The target is a killer toxin Kp4 domain-containing protein from the Fusarium fujikuroi species complex. Its binding site consists mostly of loops, with a short helical stretch and a few strand residues.

Target sequence: MHFSSSIVLFASTVAGLGINCRGSGLCNLSFGPSIQNIQDQIGNMIADGQGDRFFGDGAQVACTSGDAGSICAFFQSGASGTANDAFHYMQEIIDHGCKLCGSVPTQPGNNVANGQLTVNAVSKPCCEGTCHC

The starting design was a 66-residue helical minibinder: QNLEKFSKDELLEMISELDDMMAELVGLKPFDEGKEELFEKAKKLSKAKIIEIYQAQKAEVDALQA

Co-folded model of the target and the binder:
Amino acid sequence: MHFSSSIVLFASTVAGLGINCRGSGLCNLSFGPSIQNIQDQIGNMIADGQGDRFFGDGAQVACTSGDAGSICAFFQSGASGTANDAFHYMQEIIDHGCKLCGSVPTQPGNNVANGQLTVNAVSKPCCEGTCHC
Amino acid sequence: QNLEKFSKDELLEMISELDDMMAELVGLKPFDEGKEELFEKAKKLSKAKIIEIYQAQKAEVDALQA
Repeated sequence: MHFSSSIVLFASTVAGLGINCRGSGLCNLSFGPSIQNIQDQIGNMIADGQGDRFFGDGAQVACTSGDAGSICAFFQSGASGTANDAFHYMQEIIDHGCKLCGSVPTQPGNNVANGQLTVNAVSKPCCEGTCHC
Repeated sequence: QNLEKFSKDELLEMISELDDMMAELVGLKPFDEGKEELFEKAKKLSKAKIIEIYQAQKAEVDALQA
């Protein structure tokens, strides 16, 4: 039995985070990576007949990079989907106004903790440059 | 603010701490396992850009703590 009820109650009563533009501070790179560049690469994947290609939790879908780092799209927090799904989720993040990084829930209830498509800084992108995995 | 007194290494460590606070405050998965390598790559950025990054991330964390 856990005895964290009094403190955890205050933390757990905050509504989960919905669609947002948050990520690592390193998402704010000045050399020009953008969420649109990443979606374009997913679009290329779809145009090449890979729309039904499946990506599991944590698998990178597409990236953009510069001299000092990369941002990539990937499913997180138990989410998965196809390239078609990822394209759609990327459009939601773009429509929300995000430029560099952000997340969108993949499940009803508008809570990224239950599954998300995220764009965030990564140390080991699947490929160099602006590219799909 | 007197951010120019800090070295690039100090500023990057401060950003790394803000990333940890961000993840904890929003209840999301912690920043990825390659964080040290990622911040090592960021040393290529100018000090002026690193200060800009710090200020932007601090504003996000402060907004969550308000």

All structures and outcomes here are computed predictions, untested by experiment.

## Trial 1: Asp19→Leu/Lys49→Glu/Gln57→Met

All three original binder residues made hydrogen bonds to the target: Asp19 to Ser24 and the Gly25 backbone, Lys49 to the Asn28 backbone, and Gln57 to the Gly23 backbone. These replacements yielded a far looser predicted binder. It could not be placed reliably, perhaps because the new side chains could not reproduce those bonds.

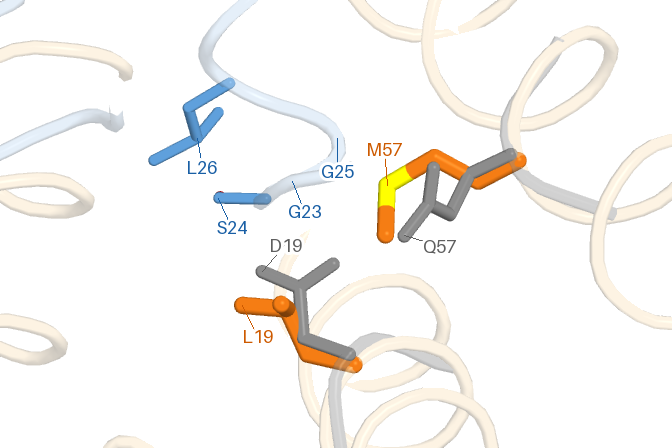
Asp19→Leu/Gln57→Met overlaid on the earlier pose, with old side chains gray, new ones orange and target Gly23 to Leu26 blue. Dashes in these pictures mark polar contacts in a single prediction; the description keeps to bonds found in a majority of the models.

## Trial 2: Val26→Glu/Lys29→Pro/Gln57→Arg

Binder Val26 rested against target Leu17 and Lys29 against target Gln76, while Gln57 bonded to the target backbone. The variant was predicted to bind much less strongly. No dependable pose emerged; a charge beside leucine or a long arginine against the backbone may have fitted poorly.

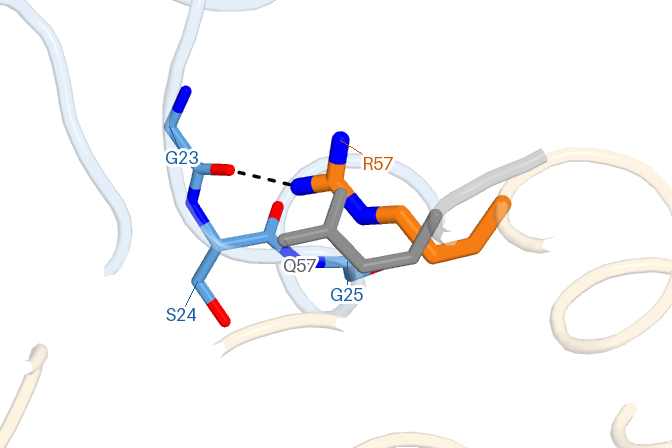
Gln57→Arg beside target Gly23, Ser24 and Gly25.

## Trial 3: Lys49→Arg

The binder's lysine hydrogen-bonded to the backbone of target Asn28. After the replacement, the modelled binder held on more tightly and became the current lead.

Arginine kept that bond and added others with the target: a hydrogen bond to the Asn28 side chain and a salt bridge with Asp67, along with packing against Ser30. Its broad guanidinium group probably helped by reaching several partners at once.

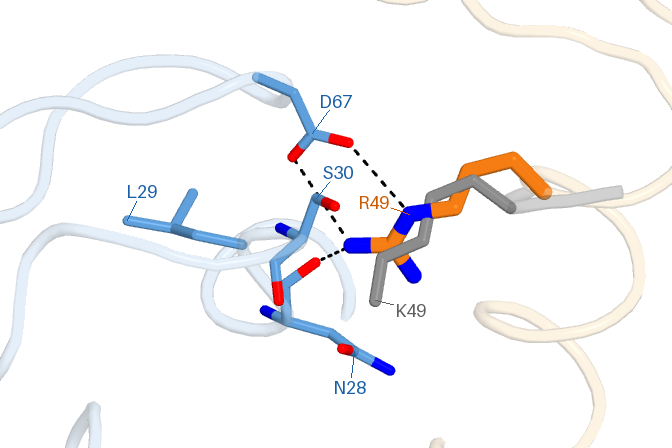
Lys49→Arg with target Asn28, Leu29, Ser30 and Asp67.

## Trial 4: Val26→Ala/Lys29→Pro/Gln65→Leu

In the current lead, Val26 lay against target Leu17, Lys29 grazed target Gln76, and Gln65 had no lasting contact. The replacements gave a tighter predicted binder, and all were carried forward.

Binder Pro29 settled against target Gln76, Ala26 only brushed the target, and Leu65 stayed clear. Binder Phe31 and Asp32 gained contacts, though packing around target Leu26 thinned. Proline may have steadied the loop, but its contribution was not isolated.

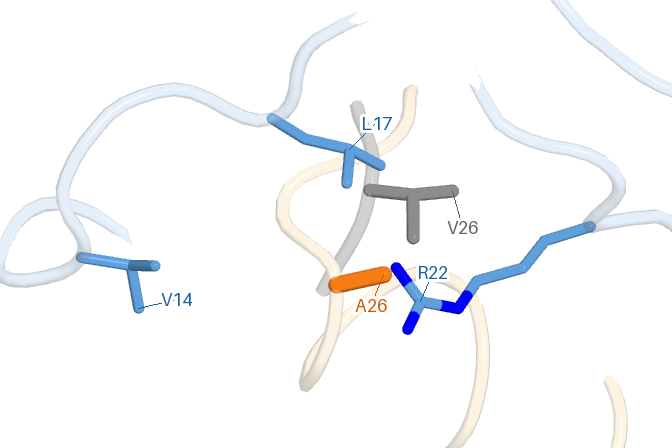
Val26→Ala near target Val14, Leu17 and Arg22.

## Trial 5: Glu24→Tyr/Pro29→Ser/Arg49→Phe

Binder Glu24 had no steady partner, Pro29 met target Gln76, and Arg49, in this lead's model, only skimmed target Asn28 to Ser30. The variant was expected to bind far less strongly.

Binder Tyr24 remained unengaged, Ser29 kept proline's contact, and Phe49 leaned on target Asn28 and Ser30. A ring unable to hydrogen-bond may suit that polar patch poorly, and serine may have loosened the loop.

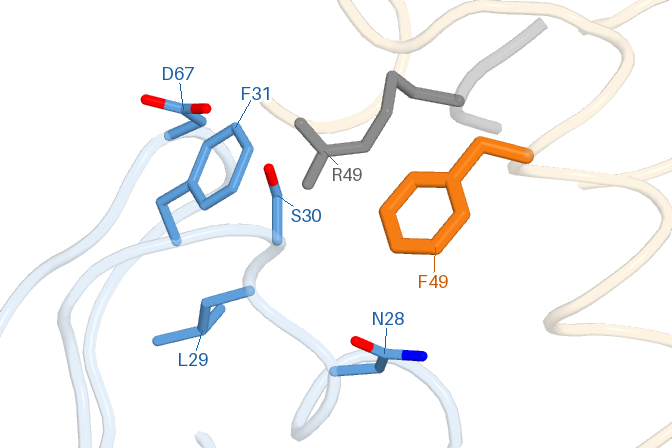
Arg49→Phe among target Asn28, Leu29, Ser30 and Asp67.

## Trial 6: Asp19→Ile/Leu45→Tyr/Leu64→Glu

Binder Asp19 bonded to target Ser24 and Gly25, while Leu45 touched target Ala68 and Leu64 target Arg22. With these replacements, the computed hold was far looser than the current lead's. No reliable pose remained, plausibly because isoleucine cannot make aspartate's hydrogen bonds, although the other changes may have contributed.

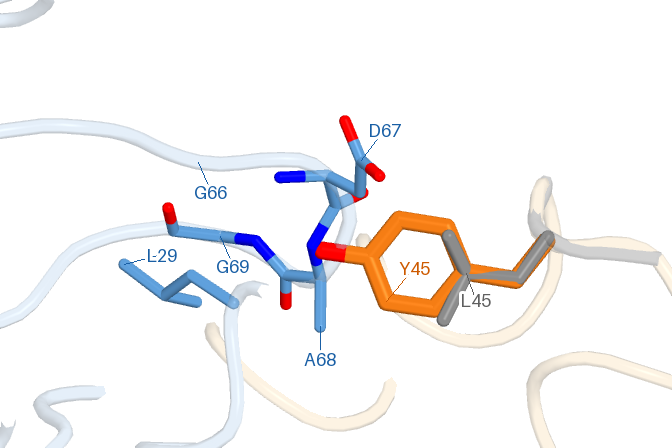
Leu45→Tyr overlaid on the earlier pose, near target Leu29 and Gly66 to Gly69.

## Trial 7: Leu38→Asp/Arg49→Lys/Glu52→Arg

Binder Leu38 sat against target Leu26 and Ser123; Arg49 and Glu52 both brushed target Asn28. The combination yielded a much looser predicted binder.

Binder Asp38 retained only the serine contact, Lys49 stayed marginal, and Arg52 found no partner. These modest contact changes do not explain so large a drop.

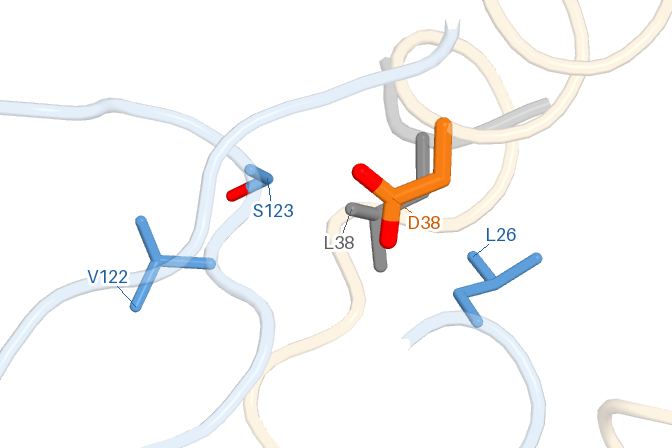
Leu38→Asp with target Leu26, Val122 and Ser123.

## Trial 8: Met22→Gln/Glu36→Pro/Leu38→Asn

Binder Met22 lay along target Arg22, Glu36 had no regular contact, and Leu38 met target Leu26 and Ser123. The variant was predicted to bind more strongly and became the current lead.

Binder Gln22 kept methionine's packing and added hydrogen bonds to target Arg22 and the Gly23 backbone, while binder Glu60 regained a salt bridge with that arginine. Binder Pro36 stayed off the target and Asn38 hardly reached it. Glutamine's polar tip is a plausible source of the gain, though it was never tested alone.

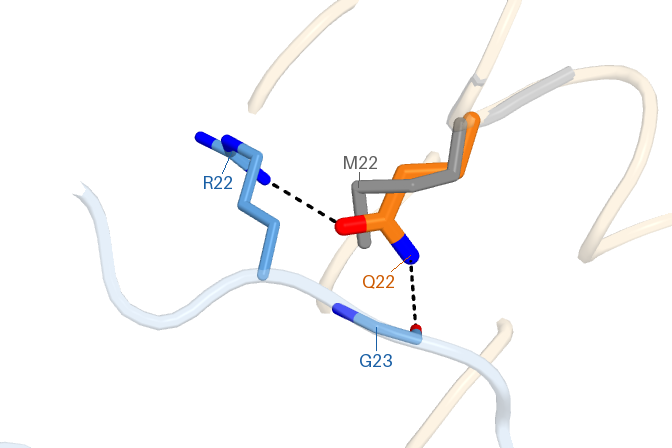
Met22→Gln beside target Arg22 and Gly23.

## Trial 9: Asp32→Phe/Arg49→Lys/Glu52→Gln

Binder Asp32 now lacked a steady contact, Glu52 grazed target Asn28, and Arg49 bonded to target Asn28, Ser30 and Asp67. After the replacements, the modelled binder held on far more loosely.

Binder Phe32 packed against target Ser24, Ala121 and Val122, but Lys49 lost arginine's bonds and Gln52 was out of contact. The added packing apparently could not offset the lost polar network.

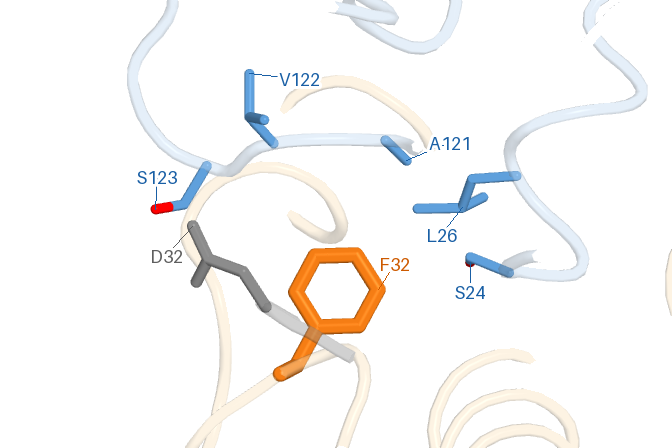
Asp32→Phe near target Ser24, Ala121 and Val122.

## Trial 10: Leu45→Ile/Gln57→Ser/Glu60→Ala

Binder Leu45 touched target Asp67 and Ala68, Gln57 bonded to target Gly23, and Glu60 paired with target Arg22. Together the replacements gave a looser predicted binder.

Binder Ile45 preserved the packing, Ser57 lost the hydrogen bond, and Ala60 offered a backbone hydrogen bond in place of the salt bridge. The two shortened side chains probably lacked the necessary reach and charge.

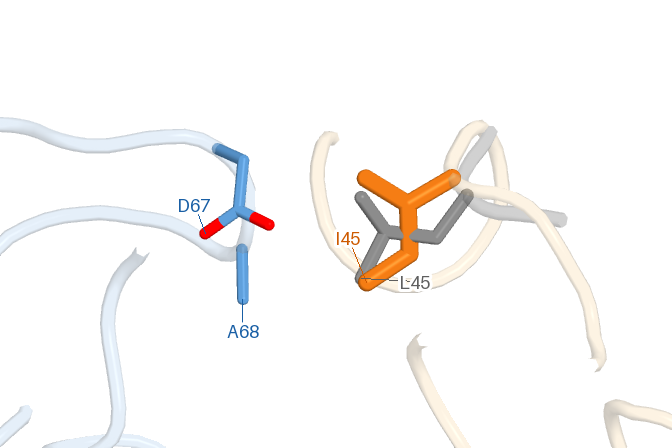
Leu45→Ile beside target Asp67 and Ala68.

## Trial 11: Asp19→Thr/Pro30→Arg/Phe31→His

Binder Asp19 bonded to target Ser24 and Gly25, Pro30 skimmed target Gln76, and Phe31 covered target Gly23 and Ser24. The variant was expected to bind much less strongly. Its placement was uncertain, possibly because two partners of target Ser24 changed together.

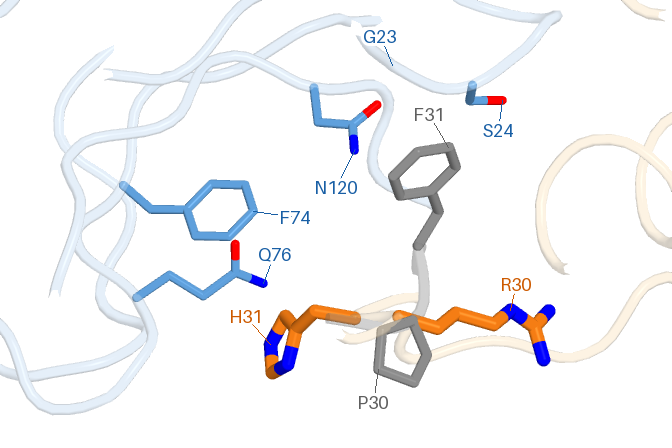
Pro30→Arg/Phe31→His overlaid on the earlier pose, near target Gly23, Ser24, Gln76 and Asn120.

## Trial 12: Asp19→Gln

Here the binder's aspartate, bonded to target Ser24 and Gly25, was replaced alone. Afterwards, the computed hold was far looser, and no trustworthy pose was found. Glutamine can also hydrogen-bond, so polarity seems insufficient. Aspartate's short reach and negative charge probably suit the backbone at the start of the target's helix.

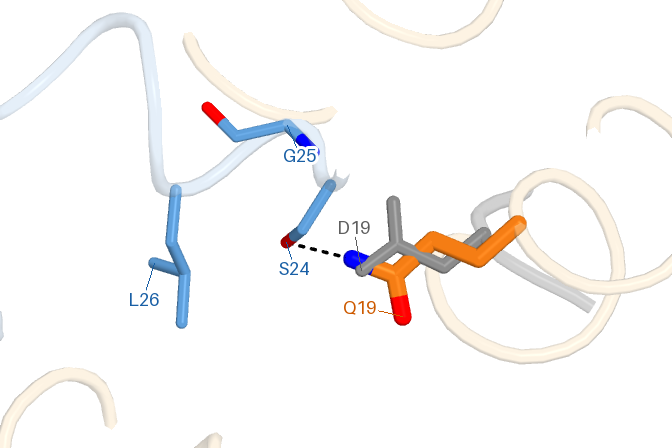
Asp19→Gln beside target Ser24, Gly25 and Leu26.

## Trial 13: Phe31→Leu

The binder's ring lay over target Gly23 and Ser24. Leucine yielded a looser predicted binder.

The new side chain merely grazed target Asn120, and binder Gln22, Leu28 and Glu60 each lost an interaction with target Arg22. A flat ring can lie close against glycine, and this one may also have positioned the surrounding interface.

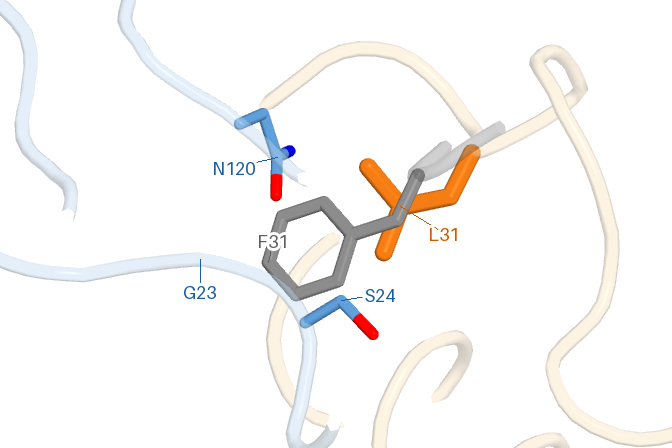
Phe31→Leu with target Gly23, Ser24 and Asn120.

## Trial 14: Arg49→Lys/Ile53→Tyr/Ala56→Leu

Binder Arg49 bonded to target Asn28, Ser30 and Asp67. Ile53 rested on target Gly25, Leu26 and Asn28, the last of which binder Ala56 just reached. The variant was predicted to bind far less strongly.

Binder Tyr53 hydrogen-bonded to target Asn28 and Ser30, and Leu56 packed against the asparagine, but Lys49 scarcely met the target. The new contacts may have been poor substitutes for arginine's network, including its salt bridge.

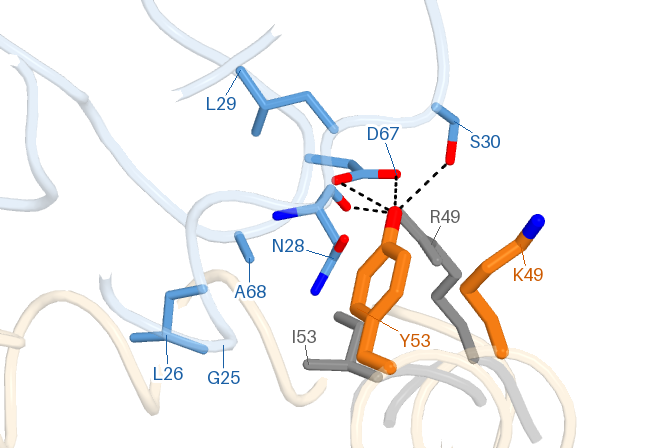
Arg49→Lys/Ile53→Tyr among target Gly25, Leu26, Asn28, Ser30 and Asp67.

## Trial 15: Asp19→Ile/Leu45→Glu/Ala56→Val

Binder Asp19 engaged target Ser24 and Gly25, Leu45 met target Asp67 and Ala68, and Ala56 brushed target Asn28. After the replacements, the modelled binder held on much more loosely, with no settled pose. Losing the aspartate was probably enough, and glutamate near target Asp67 may have added repulsion.

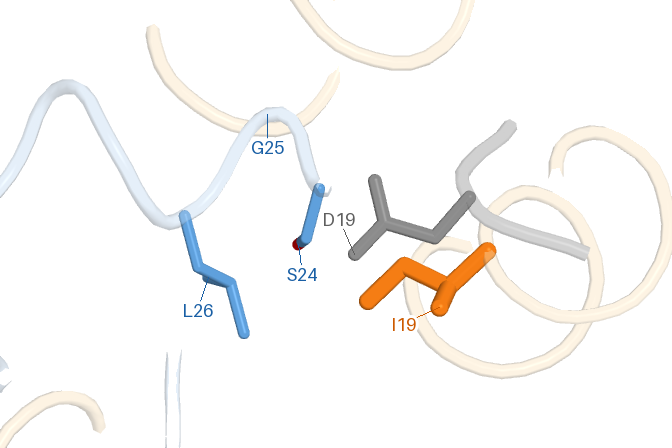
Asp19→Ile beside target Ser24, Gly25 and Leu26.

## Trial 16: Asp19→Gln/Gln22→Asp/Glu33→Leu

Binder Asp19 and Gln22 hydrogen-bonded along target Arg22 to Gly25, while Glu33 had no stable contact. The variant was expected to bind far less strongly. It could not be positioned with confidence, suggesting that an aspartate one helical turn away could not stand in for binder Asp19.

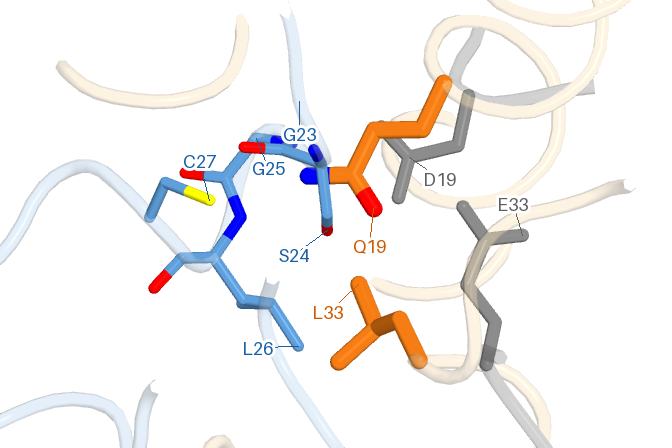
Asp19→Gln/Glu33→Leu overlaid on the earlier pose, near target Gly23 to Cys27.

## What this target wants

The best design came from trial 8 and was predicted to bind far more strongly than the start. It carried Met22→Gln/Val26→Ala/Lys29→Pro/Glu36→Pro/Leu38→Asn/Lys49→Arg/Gln65→Leu.

Final sequence: QNLEKFSKDELLEMISELDDMQAELAGLPPFDEGKPENFEKAKKLSKARIIEIYQAQKAEVDALLA

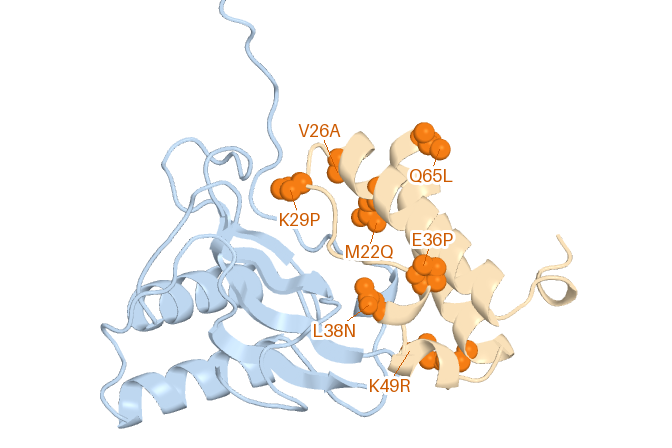
The final complex, with the target pale blue, the binder pale orange and side chains changed from the start as orange spheres.

The predictions favor closely fitted polar contacts along target Arg22 to Gly25. On the binder, that means aspartate at 19 above all, with less direct support for glutamines at 22 and 57 and glutamate at 60. Single replacements also favor phenylalanine at binder position 31, over target Gly23 and Ser24, and arginine at 49, spanning target Asn28, Ser30 and Asp67. Around these, the model places nonpolar binder residues: Leu28 by target Leu17, Pro29 by target Gln76, Leu45 by target Ala68, and Phe39, Ala42 and Ile53 around target Leu26.

The predictions argue against replacing binder Asp19, even with polar glutamine, trading Phe31 for leucine, or returning Arg49 to lysine. Adding bulky side chains elsewhere did not rescue predicted binding in variants that gave up that arginine.